Engineer: The target is the Co2+/Mg2+ efflux protein ApaG from Alteromonadaceae: MTLADDIKISVVTQLLENQSVPAENRYAFAYTIHMRNLSHYTVQLRNRYWQITNGNNKTHEVSGAGVVGEEPILEPNGEYTYTSGAVLDTPVGSMQGHFEFEDPTGNMFLVPVPIFSFIKANSVN

The starting nanobody, numbered sequentially, is: QVQLQESGGGLVQAGGSLRLSCAVSGIGQNLKLMYWYRQAPGKQRELVAIILMNPSGIYADSAKGRFTISRDNTKNTVYLQMDNLKPEDTAVYYCNANKDDDYYWGQGTQVTVSS

Modelled complex:
């Protein structure tokens, strides 16, 4: 049982059809990440790491400080939500990785983000 | 390096309009997406609009119904047109580019909507 088990992550994705150019193999997606701290400790998000895989099984890595220019602090029962974007060269793909948080004593811990899919929705109008 | 400078903020009455500009310099290869975010006091930074920097030309897309993002590649400028402003739109508005592993942010421009 770890502090990481108490940081709950969920993700919603959306194809940005108006921002995508299929004829050029450019598919823009938004992803919204929700975090909830179910622990009794205040924690701070410090770093992110992503593996982004396209429909041809090509993987690209991203890492960096914070998210969207912030290093959010999550108090007990605190929530944080942000949206960012990705551009893939296929209409499908996936993403996975982790966040790195700091606990009240300055110790770092990883919170995994389970793989989630980018899918161009088929629609009938 | 990529540098972003926002302008066009200010004080406006509810129901009014503002047009924000983001001047972009130091454009490197693979800069594909530009963003507008906003952050009100005590609130989390939220996405307002996204625009693809390719293809070239002027492109506009509706964001949040009252806001339109567009670009003019000949001026290296991204715009946010904000119509029918409400006091709830009061925030610092940030232009952002994500290139490779780094975020590039402007300093922000204050928008204040009085009732």
């Amino acid at each position: 049982m770890t502090l990481a088990d108490d940081i709950k992550i969920s993700v919603v994705t959306q194809l940005l059809e108006n921002q995508s150019v299929p004829a050029e193999n450019r598919y823009a997606f938004a992803y919204t990440i929700h975090m909830r701290n179910l622990s009794h400790y205040t924690v701070q998000l410090r770093n992110r790491y992503w593996q982004i895989t396209n429909g041809n099984n090509k993987t690209h890595e991203v890492s960096g400080a914070g998210v969207v220019g912030e290093e959010p602090i999550l108090e007990p029962n605190g929530e944080y939500t942000y949206t960012s974007g990705a551009v893939l060269d296929t209409p499908v793909g996936s993403m996975q990785g982790h966040f790195e948080f700091e606990d009240p004593t300055g110790n770092m811990f990883l919170v995994p983000v389970p793989i989630f899919s980018f899918i161009k929705a088929n629609s009938v109008n | 390096q990529v540098q972003l400078q926002e302008s066009g903020g200010g004080l406006v009455q509810a129901g009014g309009s503002l047009r924000l500009s983001c001047a972009v310099s130091g454009i490197g290869q693979n800069l594909k997406l530009m963003y507008w975010y906003r952050q009100a006091p005590g609130k989390q930074r939220e996405l307002v609009a996204i625009i693809l920097m390719n293809p070239s030309g002027i492109y506009a897309d509706s964001a949040k119904g009252r806001f339109t993002i567009s670009r003019d590649n000949t001026k290296n400028t991204v715009y946010l047109q904000m119509d029918n402003l409400k006091p709830e739109d009061t925030a610092v508005y940030y232009c952002n580019a994500n290139k490779d592993d780094d975020y590039y942010w402007g300093q922000g421009t204050q928008v204040t909507v009085s009732s």

Analyst: All structures and shifts in binding described here are predicted, not measured.

Engineer: Do the binder changes L33M and D101K improve recognition of the target?

Analyst: No, predicted recognition worsens greatly. In the parent sequence, Leu33 in CDR1 rests against target Gly85 and Val87, while Asp101 in CDR3 touches target Val62 and hydrogen-bonds through its backbone to target Arg48. Lysine might be repelled by that arginine, but the variant has no reliable pose to show it.

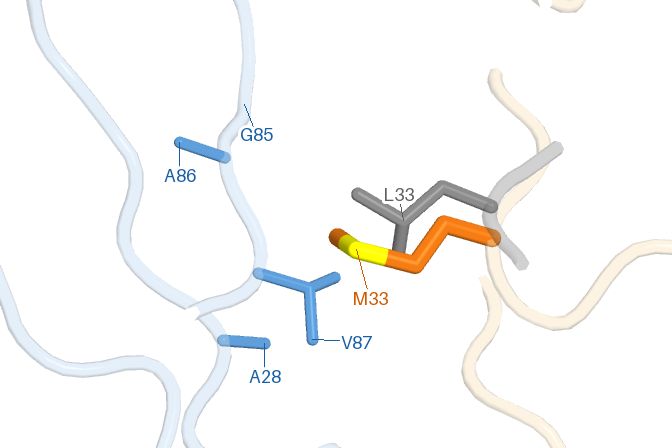
L33M near target Gly85 and Val87, with the old side chain gray, the new one orange and target residues blue. Throughout, dashed lines are the polar contacts of just the one model drawn; some don't hold up in repeat predictions, and the text doesn't count them.

Engineer: Is the K32Y and L52M variant a stronger or weaker binder than the parent sequence?

Analyst: A much weaker one, as modelled. Binder Lys32 only grazes target Val87, and the backbone of Leu52 in CDR2 bonds to target Gln19. The variant cannot be placed confidently, and those contacts do not explain the loss.

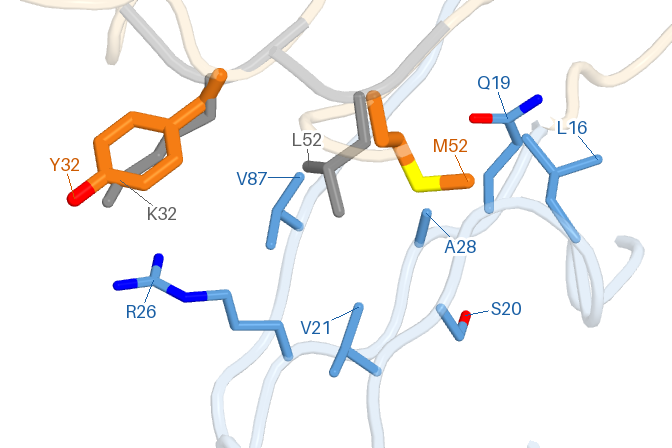
K32Y and L52M near target Gln19, Arg26 and Val87.

Engineer: Which way do L33N and P55F shift affinity?

Analyst: Downward; affinity is predicted to drop, and the pose is uncertain. Binder Pro55 hardly reaches target Val21 and Glu24. Polar asparagine may suit target Val87 less well than leucine does, though either change could be responsible.

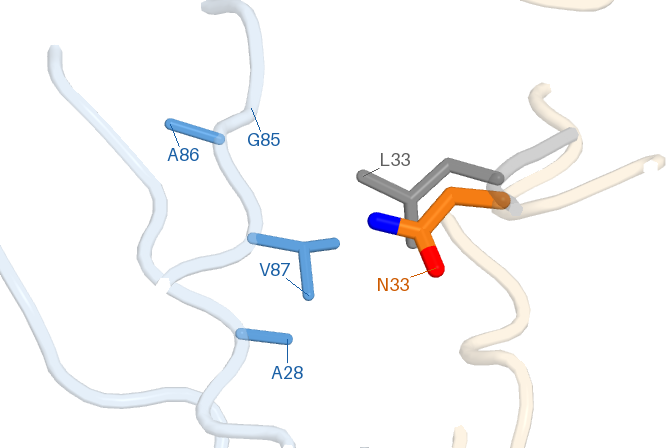
L33N near target Gly85, Ala86 and Val87.

Engineer: With Y35I and D101L, would the binder hold on more firmly?

Analyst: Yes, more firmly in the prediction, and both changes enter the parent sequence. Framework Tyr35 lies against target Ser84, which isoleucine only brushes. Binder Leu101 gives up aspartate's backbone bond to target Arg48 but nestles among target Ile52, Val62, Ala86 and Met95, a hydrophobic patch that plausibly prefers leucine to a charge.

The pose also shifts. Binder Arg45 gains a bond to target Val68, and binder Met53 meets target Gln19 and Val21, while some contacts go, including binder Gln44's bond to target Thr81. Neither change can take sole credit.

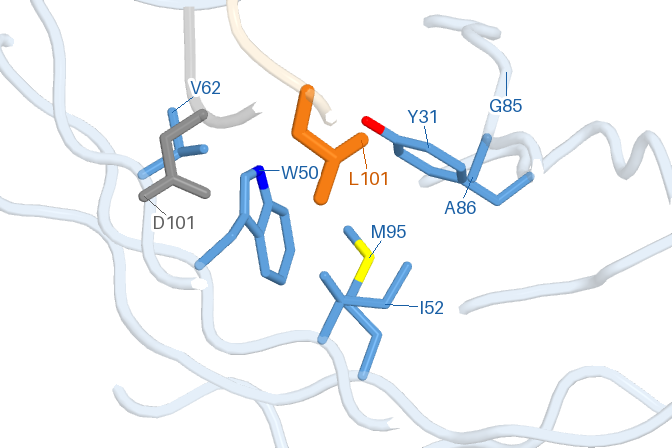
D101L among target Ile52, Val62, Ala86 and Met95.

Engineer: Do L33Y and L101G improve recognition?

Analyst: No, computed recognition falls sharply, with no dependable pose. Glycine has no side chain to fill the patch around target Ile52, and tyrosine may crowd target Gly85 and Val87.

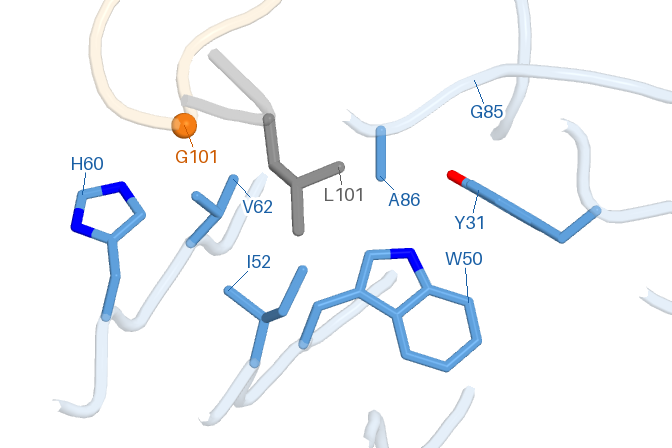
L101G near target Trp50, Ile52 and Val62.

Engineer: Do L52Y and D100E make a stronger or weaker binder?

Analyst: Neither; predicted binding is about equal, so the parent sequence stays. Binder Tyr52 keeps leucine's contacts with target Gln19 and Val87, and adds packing and a hydrogen bond with target Arg26. In CDR3, Glu100 loses aspartate's contacts with target His60 and only skims target Val62. With other contacts also traded, gains and losses may cancel.

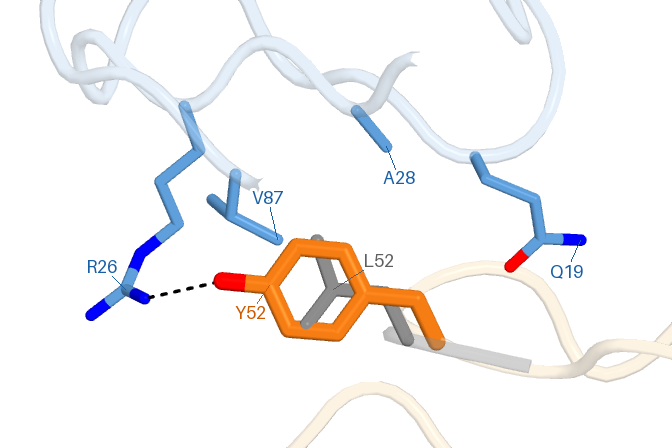
L52Y beside target Gln19, Arg26 and Val87.

Engineer: In which direction do N54H and I58K move affinity?

Analyst: Downward, by prediction. In CDR2, Asn54 bonds to target Asn18 and Gln19, whereas histidine bonds to target Glu24. Binder Ile58 lies against target Leu16, Asn18 and Gln19, but lysine finds no steady partner, perhaps because its charge suits the leucine poorly. Binder Met53 also loses its hold on target Gln19 and Val21.

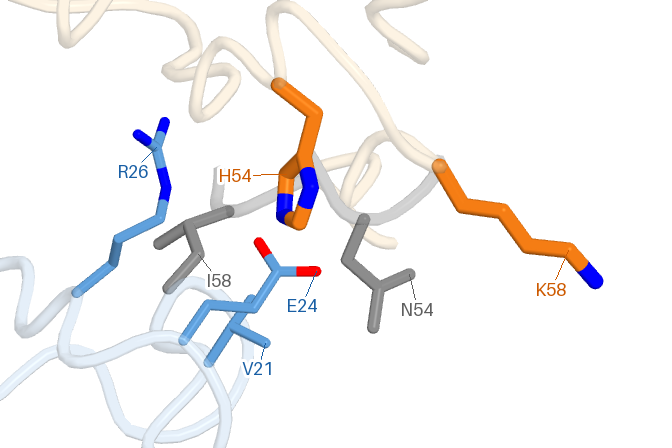
N54H and I58K with target Val21, Glu24 and Arg26.

Engineer: Would L33W and S56G give a firmer grip?

Analyst: No, the modelled grip is far looser and the pose unresolved. Binder Ser56 makes only glancing contact with target Asn18 and Gln19. Tryptophan may be too large for leucine's place against target Gly85, and glycine may loosen CDR2.

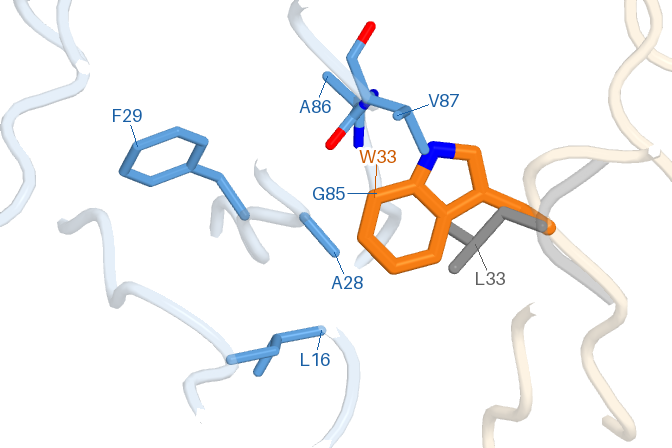
L33W near target Ala28, Gly85 and Val87.

Engineer: Is recognition improved by N30W and N98F?

Analyst: No, it is predicted to be far worse, with no trustworthy placement. Binder Asn30 scarcely meets target Arg26, but Asn98 in CDR3 hydrogen-bonds to the backbone of target Gly85. A phenylalanine side chain cannot make that bond, which may contribute.

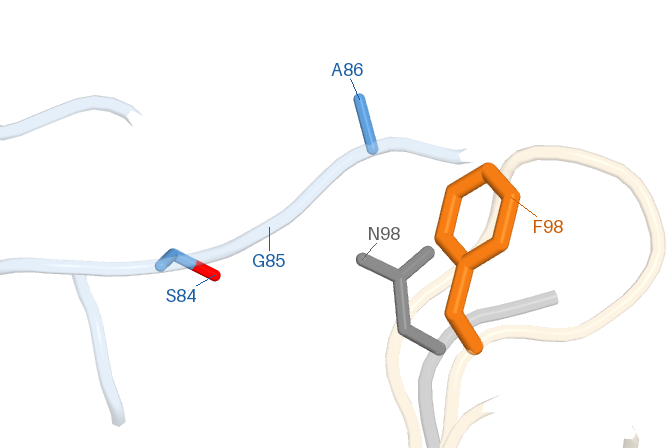
N98F near target Ser84, Gly85 and Ala86.

Engineer: Is the L33H and Y103F variant stronger or weaker?

Analyst: Much weaker in the prediction, and its pose is unsettled. Binder Tyr103 leans on target Arg48 and hydrogen-bonds to target Tyr31 and Ser84. Phenylalanine keeps the ring but lacks the hydroxyl for those bonds, while histidine brings polarity beside target Val87. Either could hurt.

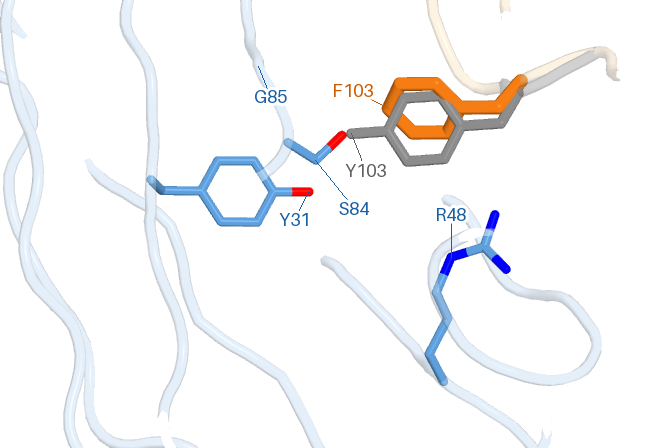
Y103F near target Tyr31, Arg48 and Ser84.

Engineer: Where does affinity go with L33K and L52F?

Analyst: Steeply downward, as computed, without a convincing pose. A ring at binder position 52 is tolerated in the L52Y variant, so suspicion falls more on lysine's charge beside target Val87, though that remains an inference.

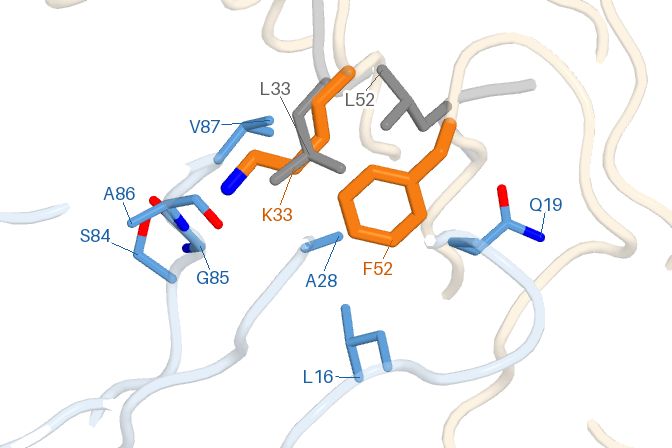
L33K and L52F near target Gln19, Gly85 and Val87.

Engineer: Would the binder hold more firmly with N30S and N54R?

Analyst: No, it is expected to hold far less firmly, and no clear pose emerges. Binder Asn30 is peripheral, whereas Asn54 ties CDR2 to target Asn18 and Gln19. Arginine may be too long to reproduce that close bonding.

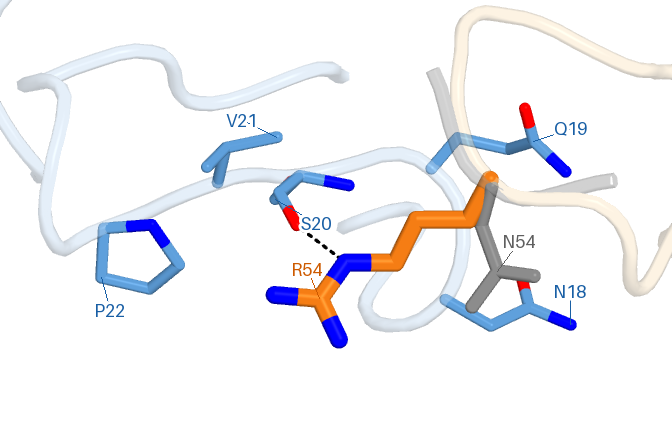
N54R near target Asn18, Gln19 and Val21.

Engineer: Do G57Y and Y103H confer better recognition?

Analyst: No, modelled recognition is much poorer, and the placement is doubtful. The backbone of binder Gly57 bonds to target Asn18, possibly in a shape that a bulky residue disfavors. Histidine may also fall short of target Tyr31 and Ser84, which binder Tyr103 reaches.

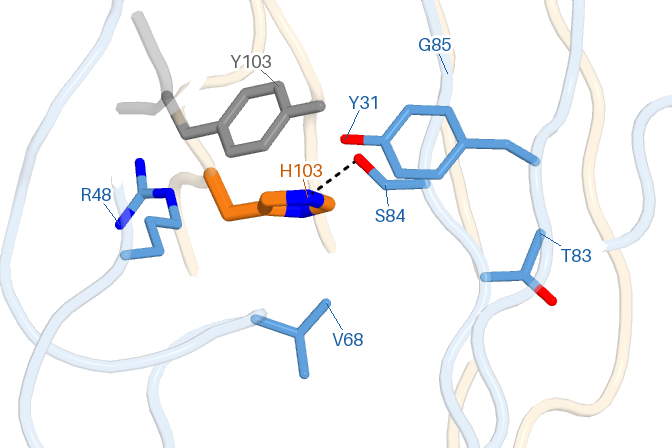
Y103H near target Tyr31, Arg48 and Ser84.

Engineer: Which describes the I50L and L52M variant, stronger or weaker?

Analyst: Far weaker, by prediction, with no secure pose. Binder Ile50 sits against target Leu16, and binder Leu52 against target Gln19 and Val87. Both changes keep hydrophobic character, so shape may matter, but the contacts do not explain so large a loss.

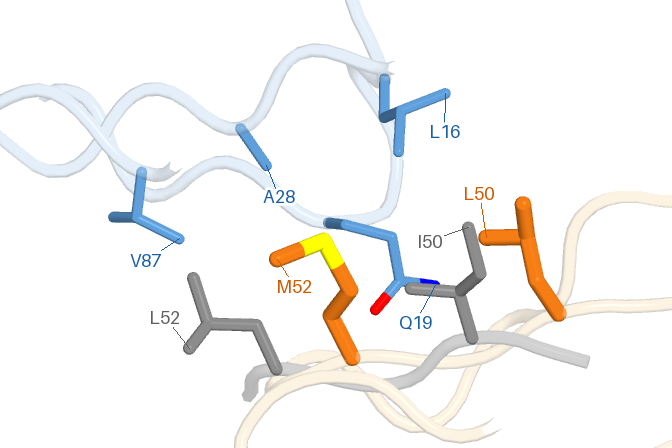
I50L and L52M near target Leu16, Gln19 and Val87.

Engineer: Which way do M53A and I58Y shift affinity?

Analyst: Upward; predicted affinity rises greatly, and both join the parent sequence. Binder Ala53 keeps the backbone bond to target Gln19 but loses methionine's contact with target Val21. Binder Tyr58 retains isoleucine's contact with target Leu16 and exchanges target Asn18 and Gln19 for packing and a hydrogen bond with target Gln14. A ring with a polar tip plausibly suits that mixed surface, although the two changes are not separated. Binder Gln44 also regains its bond to target Thr81.

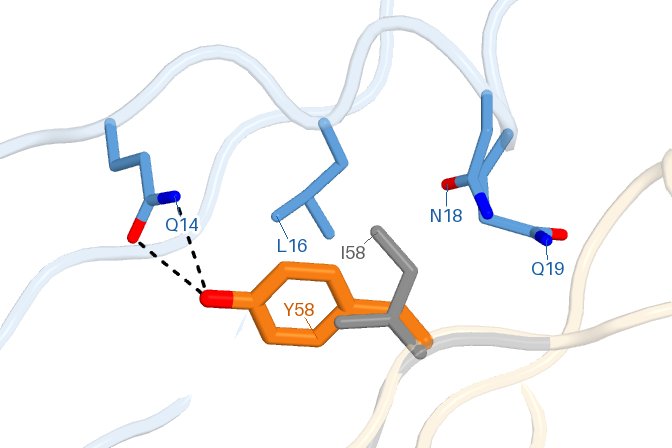
I58Y beside target Gln14 and Leu16.

Engineer: Would L33Y and G57T tighten the hold?

Analyst: No, the computed hold is far weaker, and the variant has no reliable placement. Tyrosine may again crowd target Gly85 and Val87, while branched threonine could distort the binder backbone that bonds to target Asn18.

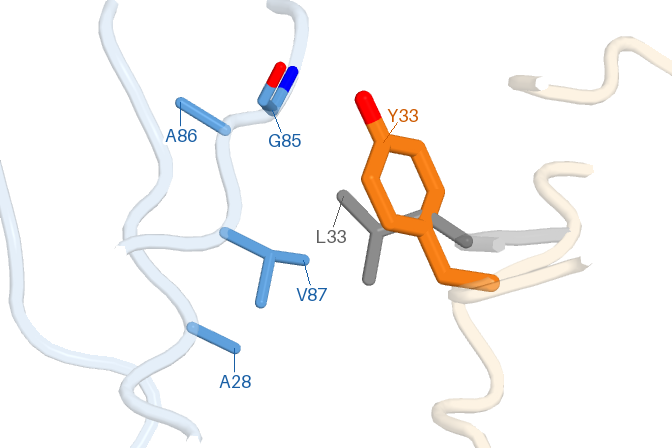
L33Y near target Gly85, Ala86 and Val87.

Engineer: Do S56G and L101V improve recognition?

Analyst: No, predicted recognition worsens greatly. Binder Leu101 reaches target Trp50, Ile52, Val62 and Ala86; the shorter valine keeps only Val62 and adds a backbone bond to target Arg48. Binder position 56 stays marginal, yet nearby Asn54 loses its bonds to target Asn18 and Gln19. Both an underfilled patch and a disturbed CDR2 may contribute.

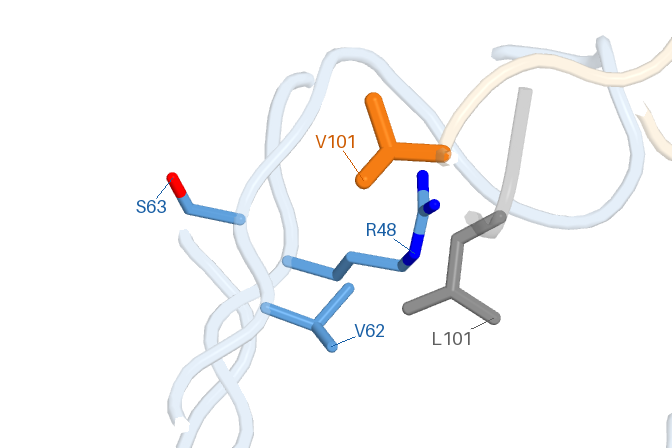
L101V near target Arg48, Val62 and Ser63.

Engineer: Which design is best overall?

Analyst: The one carrying Y35I, M53A, I58Y and D101L. It is predicted to bind far better than the start, with moderate confidence in its interface: QVQLQESGGGLVQAGGSLRLSCAVSGIGQNLKLMIWYRQAPGKQRELVAIILANPSGYYADSAKGRFTISRDNTKNTVYLQMDNLKPEDTAVYYCNANKDLDYYWGQGTQVTVSS

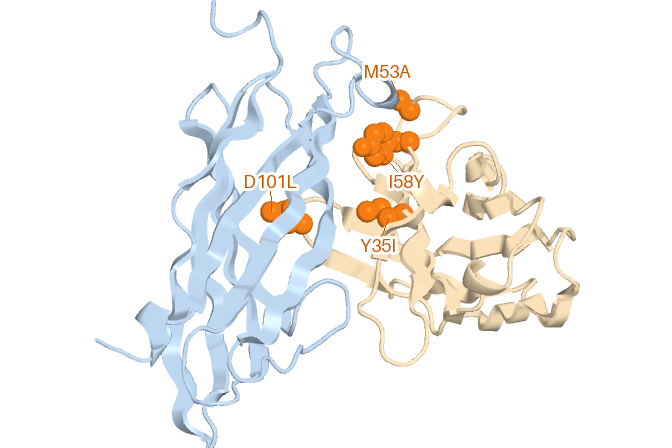
The final complex, with the target pale blue, the binder pale orange and the side chains changed by Y35I, M53A, I58Y and D101L as orange spheres.

Engineer: What does this target want from a binder?

Analyst: In CDR3, the predictions favor a hydrophobic side chain with leucine's reach at 101, for target Trp50, Ile52, Val62 and Ala86. Hydrogen bonds flank it, from binder Asn98 to target Gly85 and from binder Tyr103 to target Tyr31 and Ser84. In CDR1, they favor Leu33 against target Gly85 and Val87.

In CDR2, they favor tyrosine at 58 for target Gln14 and Leu16, hydrophobic Ile50 and Leu52, and compact Asn54 and Gly57 along the target's Asn18 and Gln19. The binder's framework contributes too, with Tyr37, Gln44, Arg45 and Trp105 meeting the target around Val68 to Glu70 and Glu79 to Thr83.

They disfavor replacing binder Leu33, shortening or charging 101, removing the hydrogen-bonding groups at 98 and 103, enlarging 54 or 57, and putting methionine at 52 or lysine at 58. Because every change comes paired with another, each single-position preference is an inference.